# Designing a minibinder against a DUF5615 domain-containing protein

The binder covers a patch of strands and flanking helices on a bacterial DUF5615 domain-containing protein, where exposed phenylalanines and valines lie among charged side chains, many of them arginines. The starting design has 65 residues and meets this surface mainly through its N-terminal loop and third helix.

Target sequence: MTERYLANENFPGEMVRQLRNQGNDVLYAAESLVGSSDQAILDTALSQDRVVLTFDRDFGELVFRHRTPPASGIVLFRPGALSPNALLSFLQDFFASNPTVRNFFTVASPGQFRQVSLSDRRDAPL

Starting binder: SPMKYQPLSDEEYEEVLRLARELVDADEEEIARRLEELREEVPDEDPFDIMRPTLWQYLGELRAQ

In silico complex, binder last:
Amino acid sequence: MTERYLANENFPGEMVRQLRNQGNDVLYAAESLVGSSDQAILDTALSQDRVVLTFDRDFGELVFRHRTPPASGIVLFRPGALSPNALLSFLQDFFASNPTVRNFFTVASPGQFRQVSLSDRRDAPL
Amino acid sequence: SPMKYQPLSDEEYEEVLRLARELVDADEEEIARRLEELREEVPDEDPFDIMRPTLWQYLGELRAQ
């Protein structure tokens, strides 16, 4: 399975290379969007139908505060304190598990991920 | 090692609803400030990030009543 991504500026370049080698279409903000605001990143991801890959916890606030349709999906990675090699292994494990990320807000931590649908959400009880 | 899917629990949905009720009359700036306070109180192991979309959904539902 291949996907269209926008990898935010702090996303590891080696993981971008691997994703591209696997056939994914990755726009890398460190290459093409240097100095762009988080809002500009979201606008680009939406206009180009890309799933955002980010470590920035505040990215969710921008998506939900502005009431703009989110990007086609968002993956927030929360690795904790990992060495560079362990960080790469964590990312490799996530993508190898091949979760559906389009139309989801996904939070990935070592060993697990959690998702909520951006389009088909659970109603409040009562 | 394989990644394990962990959906939101019923308790987590209840926690988000309680927060939405607290914030139902707040403007977006006040909501943002409250959420930042919560992040600072529990910076690690915080499930708060995954709850953000549901919080905004519940705010919308409560405000429509």

All structures and effects here come from computation, so they are plausible predictions that no experiment has checked. Each variant edits the parent sequence, meaning the best binder so far, and is compared with it.

## 1. P43E and Q57T

With P43E and Q57T, predicted affinity is about the same. Binder loop position 43 makes no lasting contact with either side chain. In helix 3, the shorter T57 still lies against target R121 but loses the glutamine's hydrogen bond to the backbone of target R122, a bond that seems dispensable. The parent sequence stays.

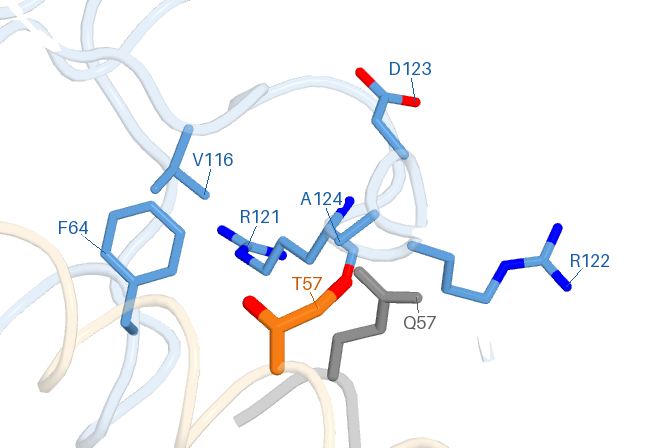
Q57T near target R121 and R122, with the old side chain gray, the new one orange and target residues blue. The close-ups each come from a single predicted structure, whose polar contacts are dashed; some don't hold up in repeat predictions, and the text doesn't count them.

## 2. K4T and P7W

The N-terminal loop edits K4T and P7W lower predicted affinity sharply, and are dropped. In the parent sequence, K4 forms backbone hydrogen bonds with target G111 and F113, and the backbone of P7 bonds to target R114. The variant has no reliable modelled placement. Either edit might disturb the loop's alignment along the target strand.

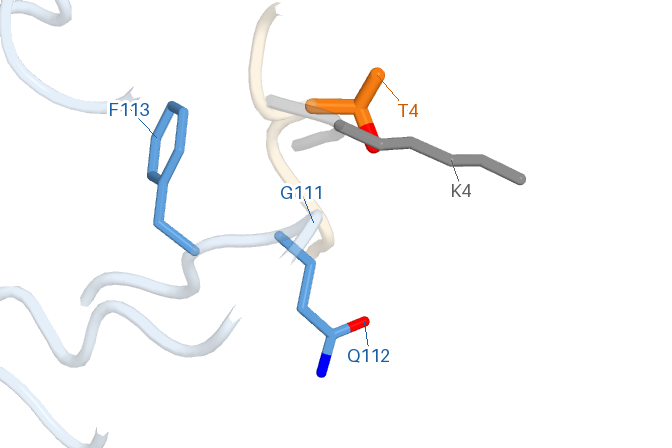
K4T beside target G111, Q112 and F113.

## 3. Y5F and Q57R

Y5F and Q57R leave predicted affinity essentially level. Binder F5 keeps the tyrosine's contacts with target F113 and Q115 and adds R114, suggesting that the hydroxyl is unnecessary. Binder R57 trades the hydrogen bond to target R122 for a salt bridge with target D123, with no net benefit to the variant. Neither edit is kept.

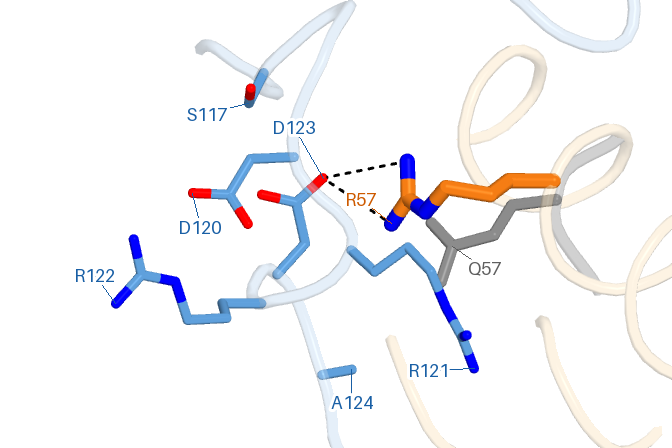
Q57R with target R121, R122 and D123.

## 4. R39Y and D49R

The predicted effect of R39Y with D49R is roughly neutral. In helix 2, Y39 gives up the arginine's contact with target R57. In helix 3, D49 had salt bridges to target R57 and R78, whereas R49 puts a positive charge near R57. Binder D44 picks up a bridge to that arginine, which may compensate. The parent sequence is unchanged.

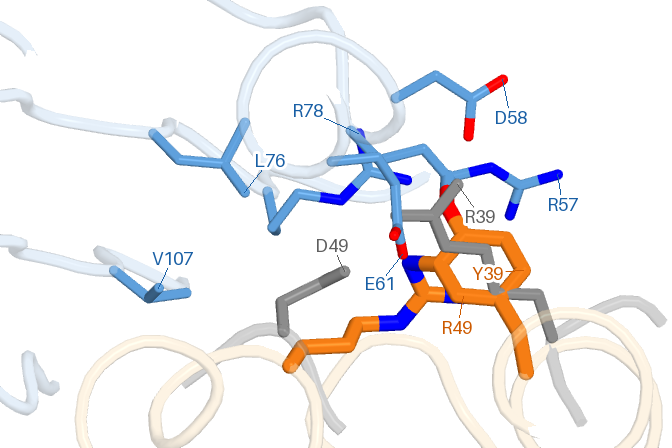
D49R and R39Y near target R57 and R78.

## 5. M3F and E15R

Predicted affinity rises greatly with M3F and E15R. Like the methionine, binder F3 nestles among target F90, D93, F94, S97 and G111 to F113, and its backbone now bonds to S97. A rigid aromatic ring plausibly fills this phenylalanine-lined site better. Position 15 in helix 1 has no persistent contact before or after, so M3F is the likelier cause, though it is not tested alone. This variant becomes the parent sequence.

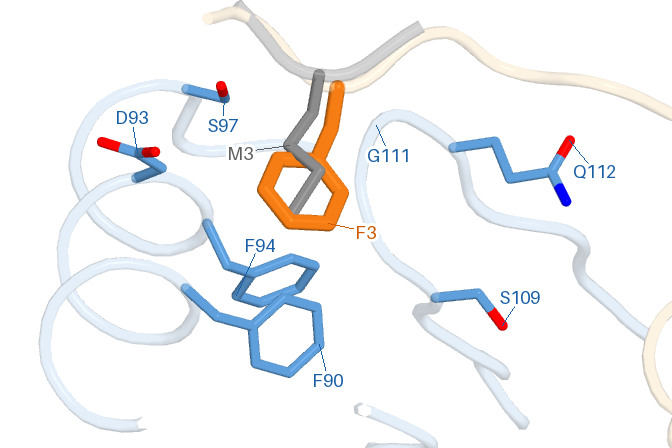
M3F among target F90, D93, F94 and S97.

## 6. K4I and I50F

Combining K4I and I50F has a strongly negative predicted effect, so both are discarded. Binder I4 retains the backbone bond to target F113 but loses the one to G111. In helix 3, F50 keeps the isoleucine's contacts with target V107 and R114 to V116 and adds F105. Meanwhile, binder F3 loses touch with target F90 and G111, so either edit may be unseating the loop.

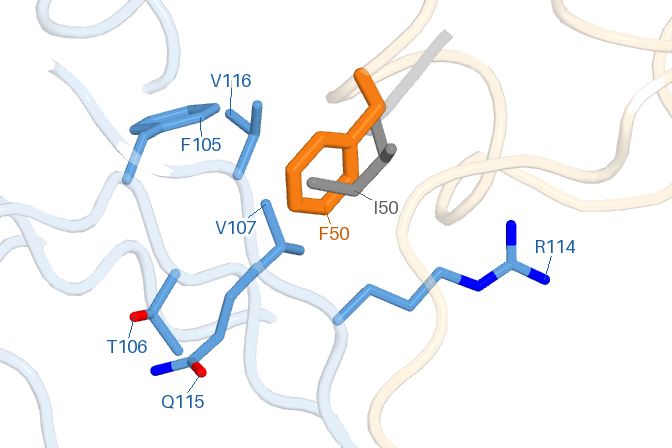
I50F against target F105, V107 and V116.

## 7. F3M and E45I

With F3M and E45I, predicted affinity is much lower. Binder M3 no longer reaches target Q112 or F113, consistent with the ring fitting better. Position 45 in helix 3 only grazes the target either way, but isoleucine removes a negative charge near target R78, which could also cost something. The variant is set aside.

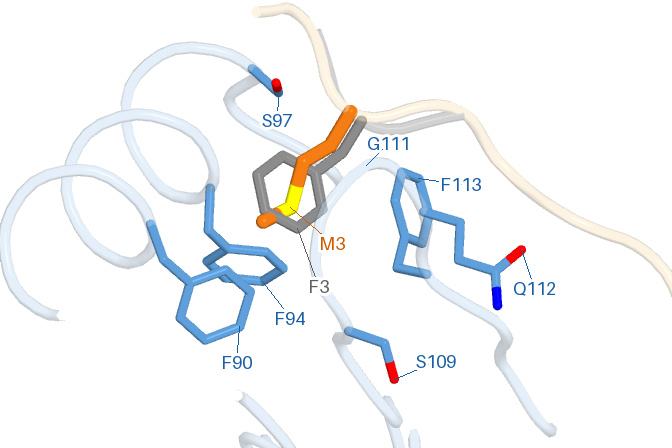
F3M near target F90, F94, Q112 and F113.

## 8. Q6S and I50Q

Q6S and I50Q bring a steep fall in predicted affinity and are not adopted. Binder Q6 had rested on target Q112, with backbone bonds to F113 and R114, while binder I50 covered target V107 and V116. The variant cannot be positioned with confidence. A polar amide probably suits those valines poorly, though the shorter serine may share the blame.

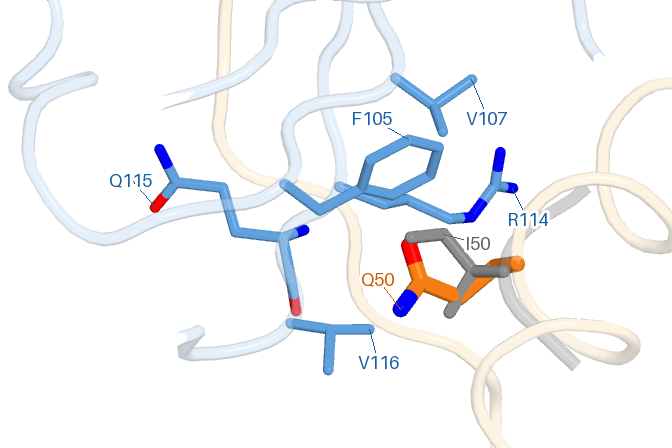
I50Q beside target V107, R114 and V116.

## 9. Y5M and E45I

For Y5M with E45I, the predicted effect is heavily negative. Binder Y5 spanned target F113, R114 and Q115, while M5 touches only F113, suggesting that a flat ring covers this strand better. Binder I45 again just brushes target R57 and R78, and its contribution cannot be separated. The parent sequence stands.

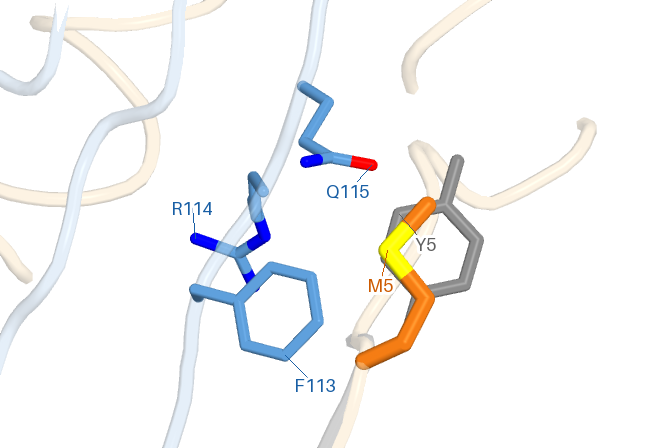
Y5M along target F113, R114 and Q115.

## 10. F3M and E28R

Predicted affinity falls a long way with F3M and E28R, and neither is retained. Binder M3 loses the ring's contact with target F113. In helix 2, E28 had a salt bridge with target R65, and its replacement sets one arginine against another. Both changes are plausible costs.

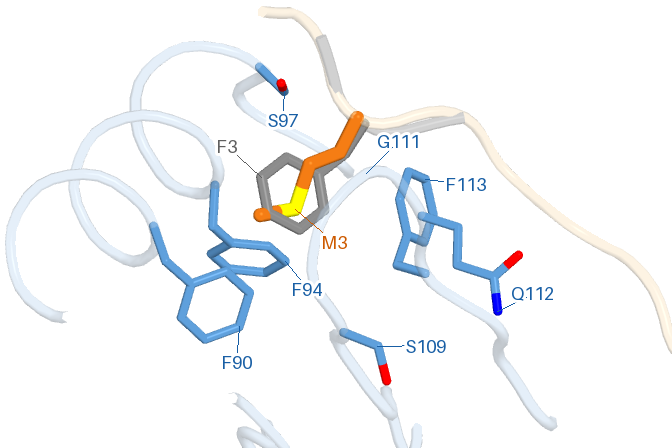
F3M with target F90, F94 and F113.

## 11. F3L and L62I

F3L and L62I give far lower predicted affinity. Binder L3 still touches target F94 but misses F90 and F113. Position 62 in helix 3 stays clear of the target, so the loss probably comes from leucine underfilling the aromatic site. Hydrophobicity alone seems insufficient here, and the parent sequence remains.

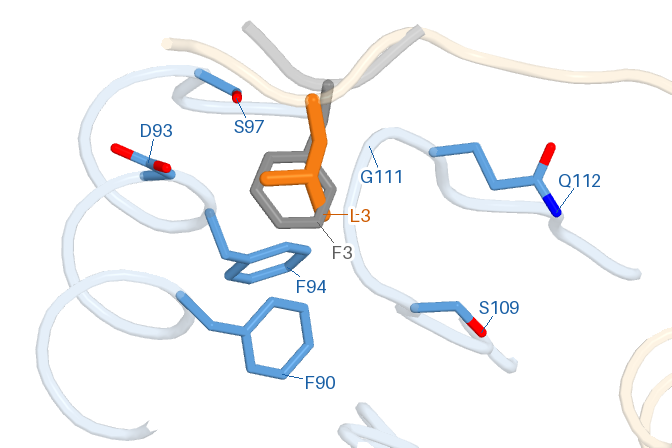
F3L among target F90, D93 and F94.

## 12. E45D and G60E

The helix 3 edits E45D and G60E barely move predicted affinity. Binder D45 forms salt bridges with target R57 and R78, where the glutamate only skimmed R78, and binder E60 now leans on target R67. These added contacts bring no clear gain, perhaps because exposed charges are already well solvated. The edits are not carried forward.

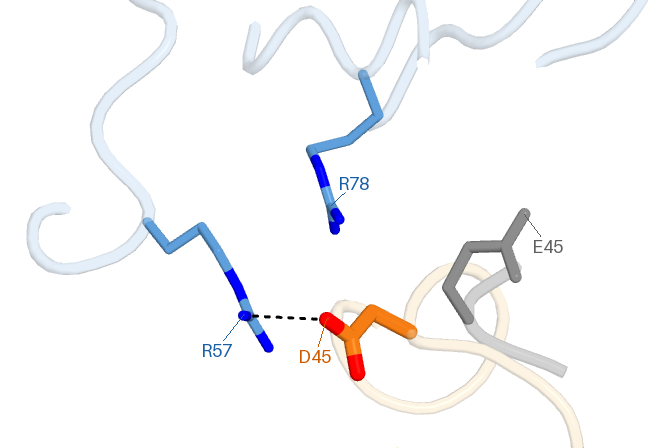
E45D near target R57 and R78.

## 13. I50H and Y58H

With I50H and Y58H, predicted affinity is far lower, and the variant is dropped. No dependable bound arrangement emerges. Binder Y58, in helix 3, has no stable target contact in the parent sequence, so suspicion falls on position 50, where a polar ring replaces the aliphatic side chain covering target V107 and V116.

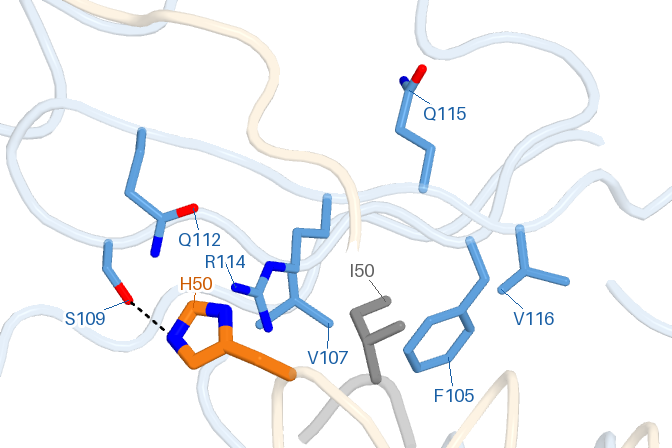
I50H beside target V107, R114 and V116.

## 14. R21N and P53S

Predicted affinity falls with R21N and P53S, so the parent sequence is kept. Position 21 in helix 1 makes no regular target contact. In helix 3, S53 meets target F64 and F105 just as the proline did, so the contacts offer little explanation. Proline's nonpolar ring may suit these aromatic faces better than a hydroxyl.

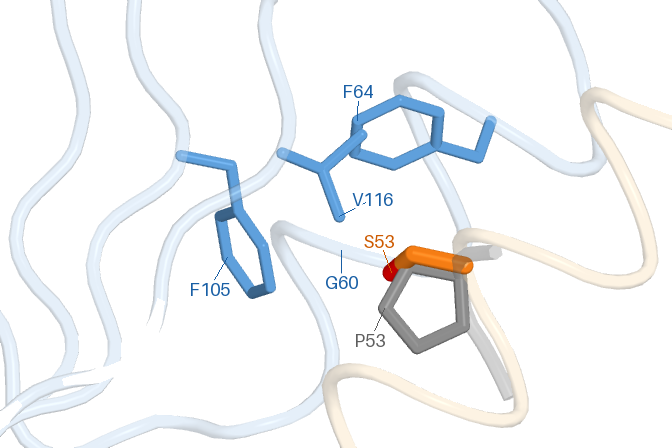
P53S against target F64 and F105.

## 15. D46P and P47R

The predicted effect of D46P and P47R is positive, and the variant becomes the parent sequence. Binder P46 rests on target S109, giving up the aspartate's hydrogen bonds to S109 and Q112. Binder R47 lies against target R114 despite their like charges, where the proline had hardly touched it. Binder D49 also gains contact with target L76. Shifting the proline may seat the start of helix 3 better, but neither edit can be credited alone.

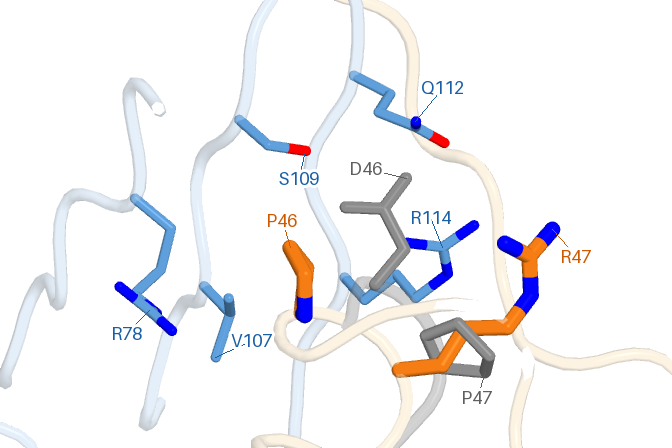
D46P and P47R near target S109, Q112 and R114.

## 16. P7I and E28D

P7I and E28D make predicted affinity fall sharply, leaving no trustworthy model of the complex. Binder P7 scarcely touched target R114, but its rigidity may hold the loop in shape. The shorter D28 may struggle to keep the glutamate's salt bridge with target R65. Neither edit is kept.

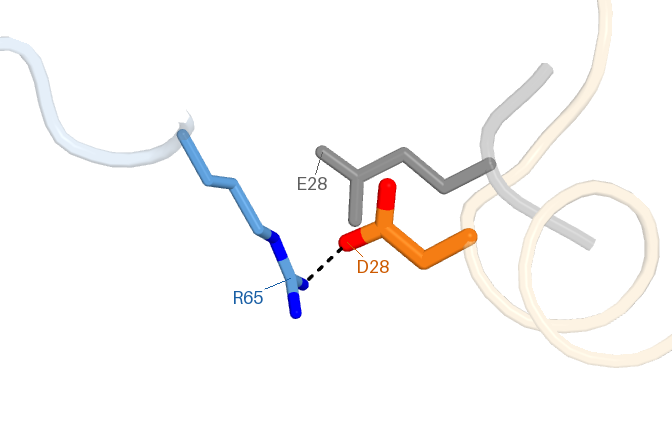
E28D near target R65.

## The best design and what the target wants

The best design comes from variant 15 and carries M3F, E15R, D46P and P47R. Its predicted affinity is far higher than that of the starting binder, and its interface is modelled with confidence.

Best binder: SPFKYQPLSDEEYERVLRLARELVDADEEEIARRLEELREEVPDEPRFDIMRPTLWQYLGELRAQ

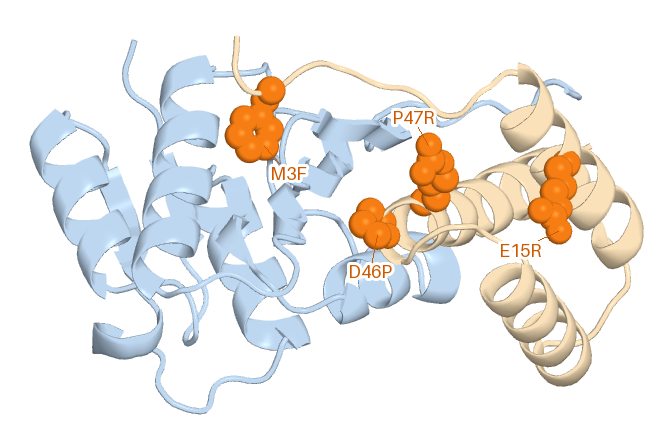
The whole final complex, with the target pale blue, the binder pale orange and side chains that differ from the start as orange spheres.

The predictions favor a binder loop that pairs its backbone with target G111 to F113, anchored by phenylalanine at binder position 3 beside target F90 and F94, with an aromatic ring at position 5. In helix 3, they favor isoleucine at 50 over target V107 and V116, proline at 53 against target F64 and F105, and the P46 and R47 pair. Binder E28, opposite target R65, is worth keeping, while positions 49 and 57 appear more tolerant.

Variants with methionine or leucine at binder position 3, methionine at 5, polar or bulkier residues at 50, or replacements of K4, Q6, P7 or E28 all have lower predicted affinity than their parent sequence. Because the edits came in pairs, these cautions are inferences. Extra salt bridges at the edge of the interface offer little predicted gain.